Student: How does a binder grip a site where exposed greasy side chains lie beside charged ones? The target is a bacterial BMC domain-containing protein.

Target sequence: MAEQALGLVETLGFVGAVEAGDAALKAARVELKGYELATGGLVTVEIVGGVGAVQAAVEAGATAASQVGQLVSKHVIPRPHEELSKILKKQDKATKPPAEAPETHDDLKRMTVPQLRKLARSTKGIGATGRQISDMRKSDLLERIRTARQKG

Starting minibinder: GKSKKAKKKLKKEIEKIKKKAKKVLNKFIKRHPKKEILFMLKIAKEYFKYIKEYLADEYEEKGNISFSEAIEMFKKIRDEVLKELKKKINQ

Backbone model:
Amino acid sequence: MAEQALGLVETLGFVGAVEAGDAALKAARVELKGYELATGGLVTVEIVGGVGAVQAAVEAGATAASQVGQLVSKHVIPRPHEELSKILKKQDKATKPPAEAPETHDDLKRMTVPQLRKLARSTKGIGATGRQISDMRKSDLLERIRTARQKG
Amino acid sequence: GKSKKAKKKLKKEIEKIKKKAKKVLNKFIKRHPKKEILFMLKIAKEYFKYIKEYLADEYEEKGNISFSEAIEMFKKIRDEVLKELKKKINQ
């Protein structure tokens, strides 16, 4: 399939994403082709179509998201690279989060603080109370989890 | 005691989240055909699964409620929202 322009509207929250999609679809002949979720409740809506249509849709979507106070960013990529086109095909198979618990220290570093707190609370031998875990910084959580795992 | 008060406050916050999501999705459903509604259902399903764990962790830290109890309450929100949307689509 020939590549189309790619529009991205990133919002902080689901409400902004719906408002962006609503406005984008009404503003131009575009498709909502995919989405990305990120930590902290960030949602990116992926819009495809002709360059002019995508530009109009992204502007309308971003304006709508901004009016509910949830716009984070907007972008238009007129000729996306082939690897970005593969990302757009995610609709048939959802990209799974990692199927297994992180196995290396580098995998742990990629986790968010809330994810690390969840892991620490479920780690036997962690040696910290729930209140202590909630007060820990990321580096403290990483150290505690490493230590608990080495003893097991 | 304190755990009972924390559960009550969490229930209220869950209802606020549910009401906001339901309101926005119901407006979208009235305005768009099934293709776009199914797209938003996919986002809603994944978003509420993702945010449920984040909010449960935050509430466990700030309230006297266990992570697993908070997860079960948020799971109810996701199931109710998805059930209503699926009904609307499949009429």

Tutor: It must cover nonpolar surface without burying charges unpaired. All structures and binding outcomes here come from a model, not from measurement. Each round alters the binder and is compared with the reference, the best design so far.

Student: What do K27R and A44L do?

Tutor: Computed binding stays about level, so neither is kept. In the binder's first helix, R27 forms a salt bridge with target E19, where lysine had no steady partner. In the second, L44 touches target F14, as alanine did. Binder E46 loses its hydrogen bond to target Y35, perhaps offsetting the new bridge.

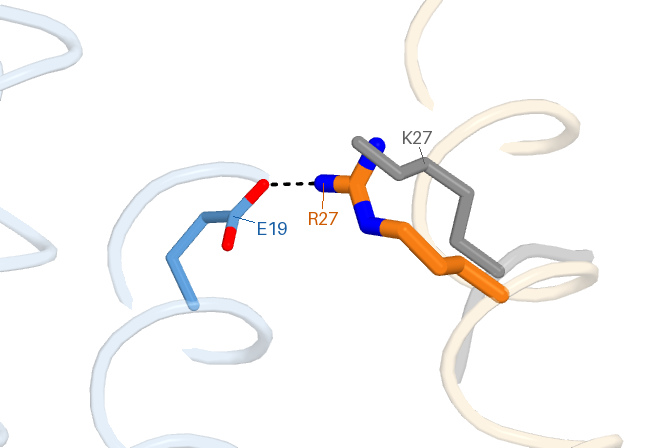
K27R near target E19, with the old binder laid onto the new pose, the old side chain gray, the new orange and target residues blue. The close-ups each come from a single predicted structure, whose polar contacts are dashed; only those that persist from model to model count as bonds in the text.

Student: What about L25S with Y47L?

Tutor: Computed binding goes down sharply, and the model cannot place the binder reliably. Binder L25 lay against target F14, while Y47, in the second helix, covered target G13, F14, G41 and V43. Glycines leave backbone exposed, which a flat ring may cover better than leucine can.

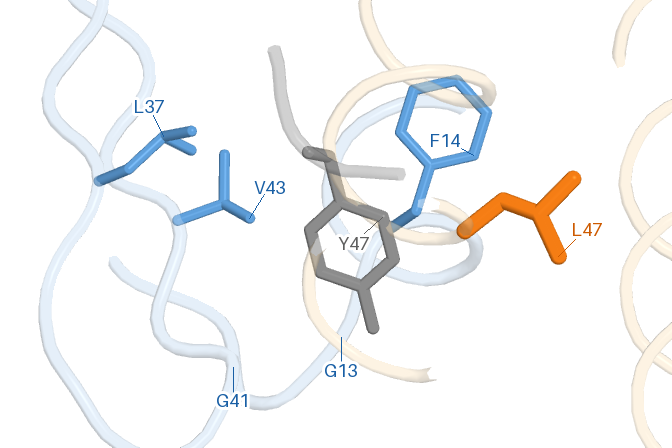
Y47L laid onto the reference pose, with target G13, F14, G41 and V43.

Student: And E46Q with Y47R?

Tutor: There is a large fall in computed binding, with no trustworthy pose. Binder E46 lay against target Y35 and L37, hydrogen-bonding to the former. Glutamine can still hydrogen-bond, but arginine brings charge to a nonpolar patch, a plausible cost.

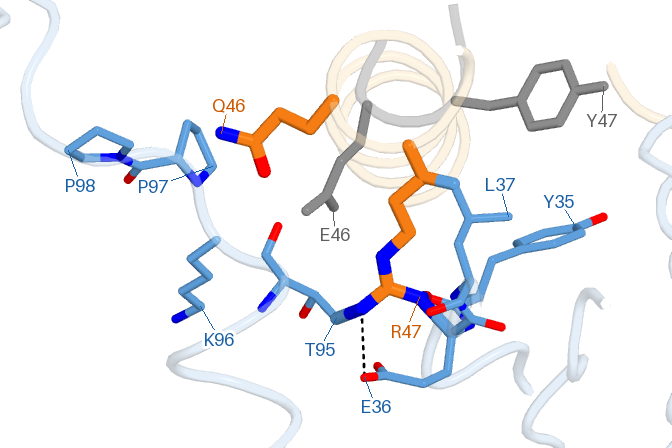
Y47R and E46Q, with target Y35, E36 and L37.

Student: E46H and Y47N?

Tutor: Computed binding drops steeply, leaving the placement uncertain. Asparagine is probably too short and polar to replace the ring, though histidine may also disturb the contact with target Y35.

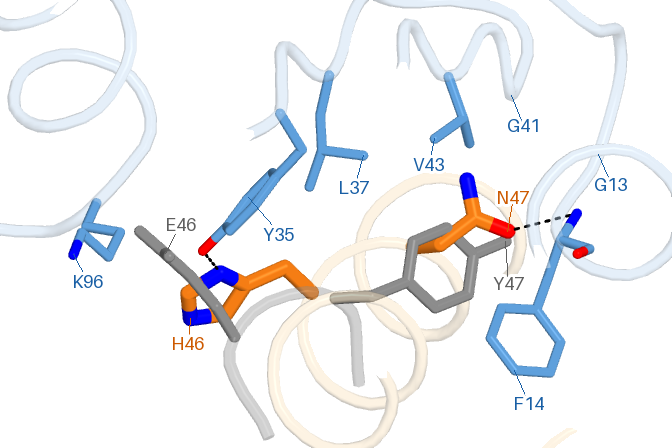
Y47N and E46H, with target F14, Y35, L37 and V43.

Student: How do F28G and E60K fare?

Tutor: They send computed binding far down, and no clear pose emerges. Binder F28, in the first helix, rested on target V18, D22 and L25, whereas E60 had no steady contact. Glycine removes that packing and tends to loosen helices, making it the likelier cause.

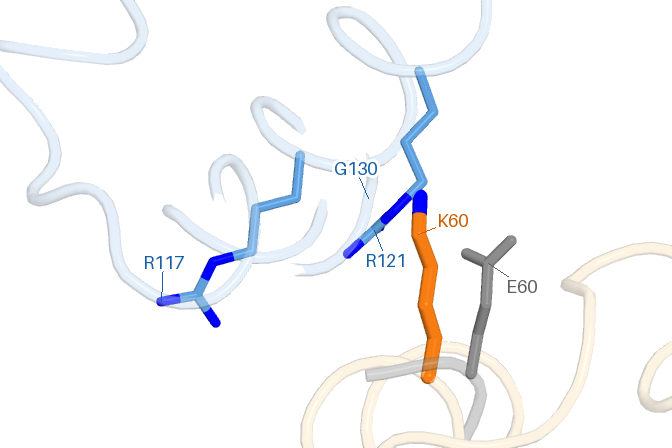
E60K laid onto the reference pose, with target R117, R121 and G130.

Student: R31W with E60D?

Tutor: Computed binding goes down heavily, without a dependable pose. Binder R31 formed a salt bridge with target D22, despite the like charge of target K26 nearby. Tryptophan cannot supply that pairing, which may matter more than shortening the binder's unengaged E60.

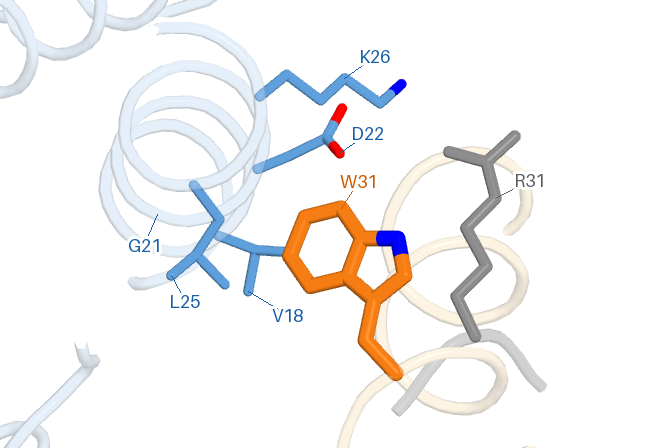
R31W, with target D22, L25 and K26.

Student: What follows from F39H and Y47P?

Tutor: A steep decline in computed binding, and an unresolved placement. Binder F39, in the second helix, lay across target L32, G34, Y35 and V45. Histidine is more polar, while proline removes the Y47 ring and may kink the helix.

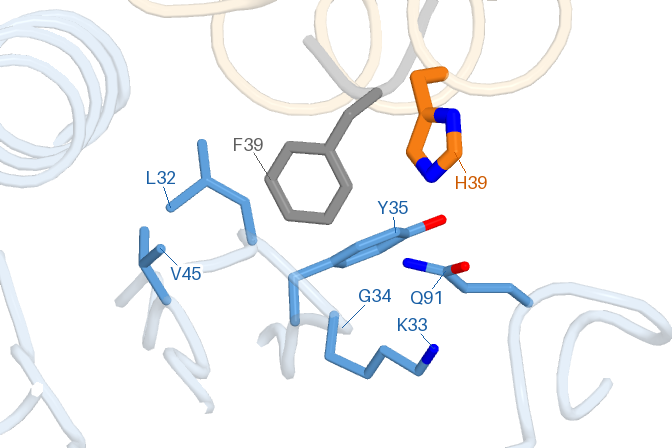
F39H laid onto the reference pose, with target L32, G34, Y35 and V45.

Student: V24L and D57E?

Tutor: Computed binding goes far down, with no convincing pose. Binder V24 fitted against target V15 and V18, and binder D57 paired with target R121. Both substitutions keep the chemistry but lengthen the side chain, so fit may be the problem.

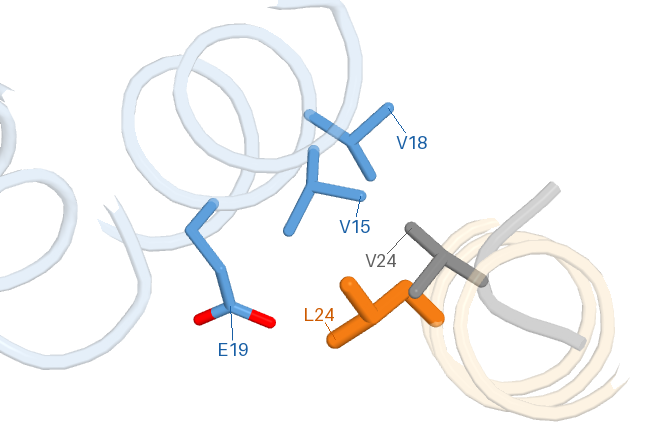
V24L, with target V15, V18 and E19.

Student: F39Y with Y47V?

Tutor: The loss in computed binding is large, and the pose is doubtful. Tyrosine adds a hydroxyl near the target's greasy L32, and valine has much less surface to offer target F14 than Y47 had. Either could be responsible.

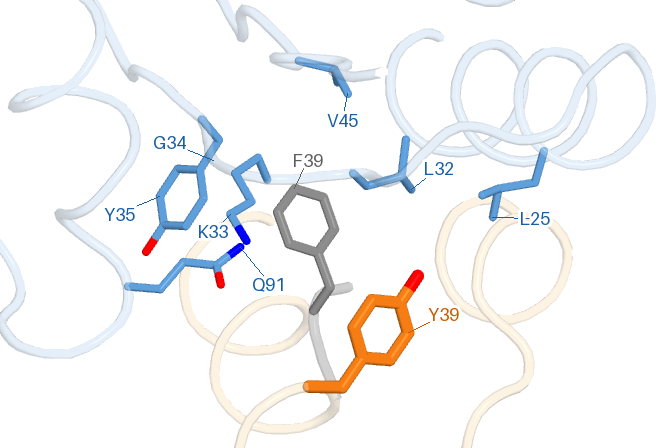
F39Y laid onto the reference pose, with target L32, G34 and Y35.

Student: I43L and A44L?

Tutor: Computed binding goes up, and this becomes the reference. In the second helix, I43 touched target F14 and Y35, while L43 touches target Y35 and V43. Binder L44 stays on target F14, which binder A21 now reaches, and binder Y47 adds target L37. The leucines may fill this nonpolar surface better. A44L brought no gain alongside K27R, hinting that I43L matters, alone or in combination.

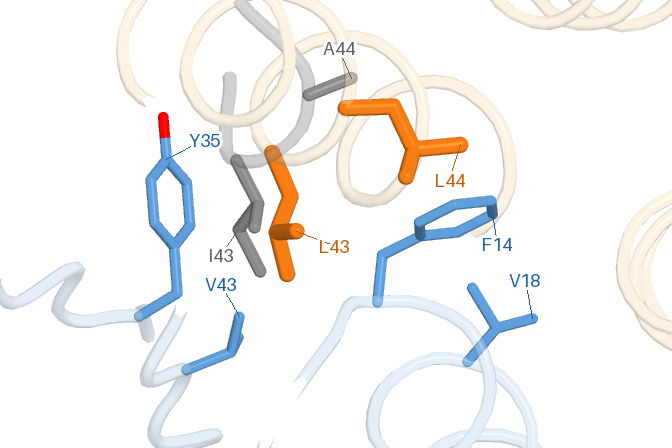
I43L and A44L, with target F14, V18, Y35 and V43.

Student: What about K20F and F28Y?

Tutor: Computed binding falls far below the new reference, and the placement is unreliable. Binder K20 touched target V15 and hydrogen-bonded to the backbone of target V68, a bond phenylalanine's side chain cannot make. Tyrosine's hydroxyl may also sit poorly between target V18 and L25.

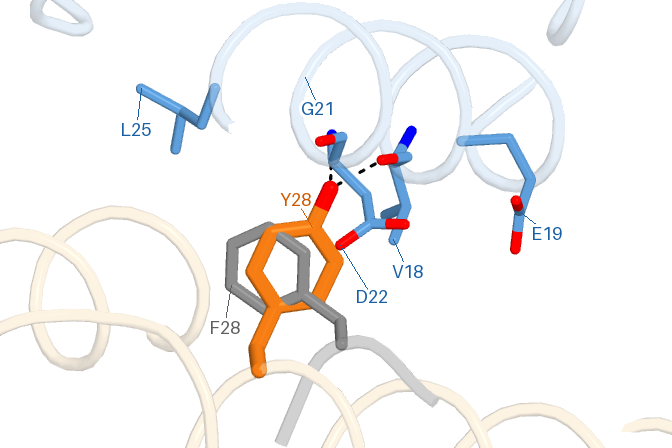
F28Y, with target V18, D22 and L25.

Student: F28W and D57T?

Tutor: Down goes computed binding, by a wide margin, with no settled pose. Binder D57 had been touching target P114. Tryptophan may crowd target V18 and L25. With the glycine and tyrosine variants, this suggests a close fit for F28, though none was tested alone.

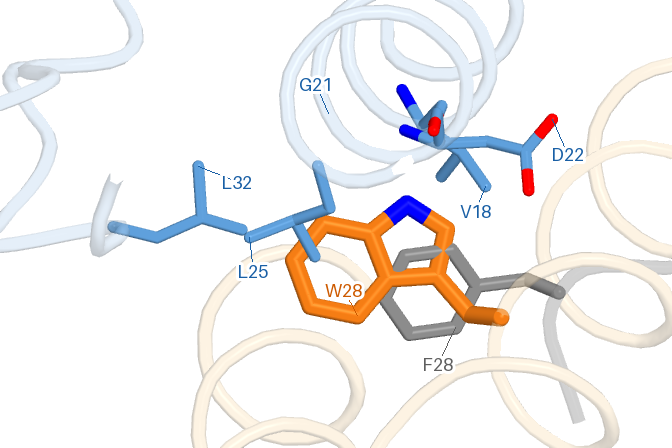
F28W laid onto the reference pose, with target V18, D22 and L25.

Student: A21P with Y47L?

Tutor: Computed binding drops sharply, and the model finds no secure placement. Proline may distort the first helix where A21 met target F14, and leucine again replaces the broad ring over the target's glycines.

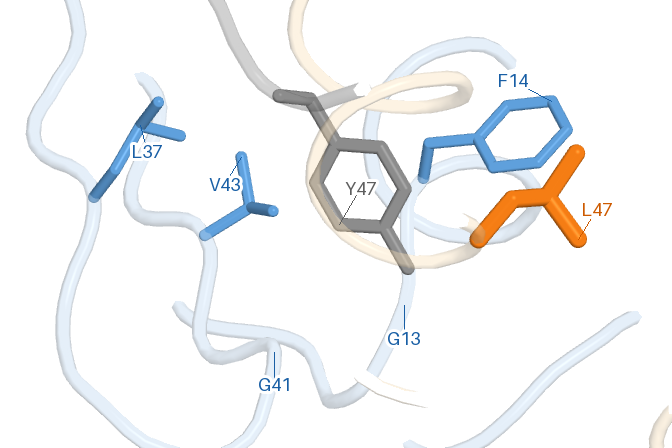
Y47L laid onto the reference pose, with target G13, F14, L37 and G41.

Student: Y47V and E60D?

Tutor: Computed binding goes down a long way. Here the contacts are readable: binder V47 keeps target F14 and L37 but loses G13, G41 and V43, and binder E46 loses its hydrogen bond. Binder position 60 has no steady contact either way, so the missing ring is the likely cause.

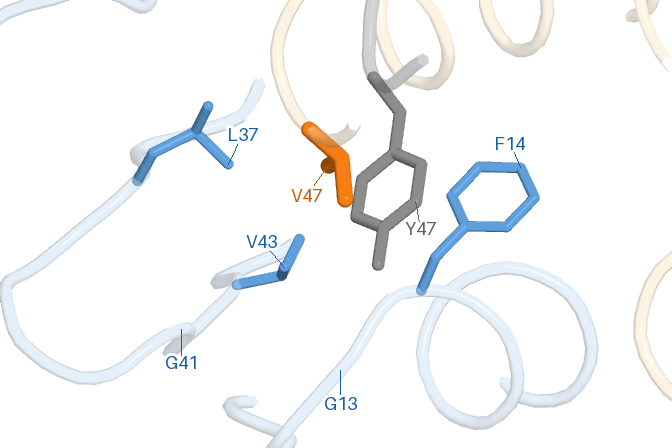
Y47V, with target G13, F14, L37, G41 and V43.

Student: K20E and E61L?

Tutor: Computed binding hardly moves, and the reference stands. Binder E20 loses the bond to target V68 and only grazes target V15, while L61 gives up a faint contact with target S134. Those contacts seem dispensable, although binder L25 and L43 both gain target F14, which may compensate.

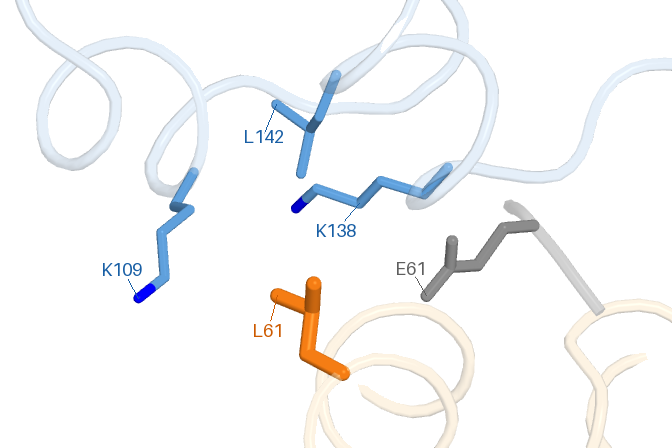
E61L, with the old binder laid onto the new pose, near target K109, K138 and L142.

Student: V24N and F39I?

Tutor: They bring a large drop in computed binding and an uncertain pose. Asparagine puts a polar group where V24 met target V15 and V18, and branched isoleucine probably covers target G34 and Y35 less well than F39 did.

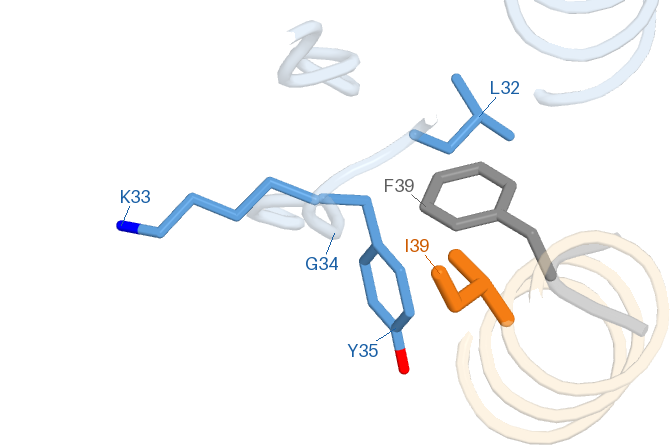
F39I, with target L32, G34 and Y35.

Student: I37S and I71A?

Tutor: Computed binding goes up sharply, and both are kept. Neither position, in the binder's second and third helices, steadily touches the target before or after. The pose shifts: binder V24 and L43 gain target F14, and binder Y50 gains target G40, while binder K20, A21 and K27 lose contacts. Smaller side chains may let the helices settle differently, but the contacts alone do not explain the gain.

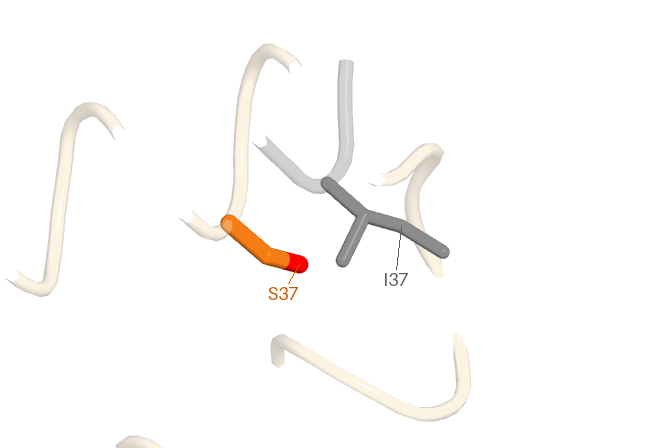
I37S, with no target residue close enough to be drawn.

Student: M40F and Y54D?

Tutor: Computed binding is essentially unchanged, so neither is adopted. In the second helix, M40 touched only target V18, while F40 also reaches target F14, A17, G21 and L32. Binder position 54 remains without a steady partner. The pose shifts, and binder Y50 trades target G40 and G41 for L37, which binder Y47 loses. Those losses may cancel the extra packing.

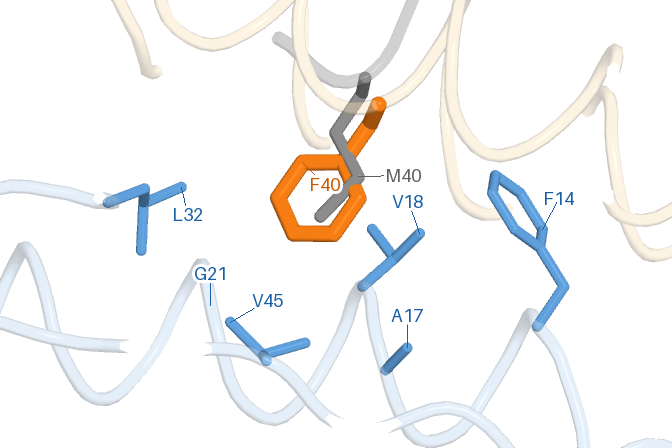
M40F, with target F14, A17, V18, G21 and L32.

Student: Which design is best overall?

Tutor: The one carrying I43L, A44L, I37S and I71A. Its computed binding is far above the start's, and its interface is confidently predicted.

Final sequence: GKSKKAKKKLKKEIEKIKKKAKKVLNKFIKRHPKKESLFMLKLLKEYFKYIKEYLADEYEEKGNISFSEAAEMFKKIRDEVLKELKKKINQ

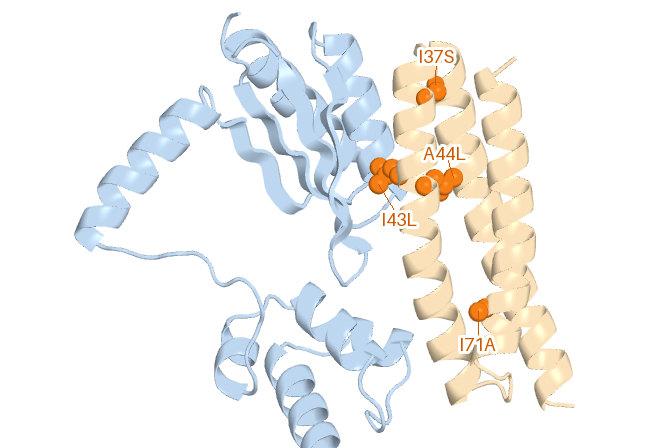
The final complex, with the target pale blue, the binder pale orange and side chains that differ from the start as orange spheres.

Student: So what does this target want from a binder?

Tutor: The predictions favor nonpolar cover for target F14, V18 and Y35. On the binder, that means compact V24, phenylalanines at 28 and 39, leucines at 43 and 44, and Y47 spread over target G13, F14, L37, G41 and V43. At the edge, binder R31 and H32 give target D22 polar partners. Away from the interface, they favor small side chains at 37 and 71, as a pair.

They argue against losing the Y47 ring, resizing V24 or F28, removing the R31 charge, or putting polar groups on the greasy patches and proline or glycine in the contacting helices. Substitutions always came in pairs, so each individual preference remains an inference.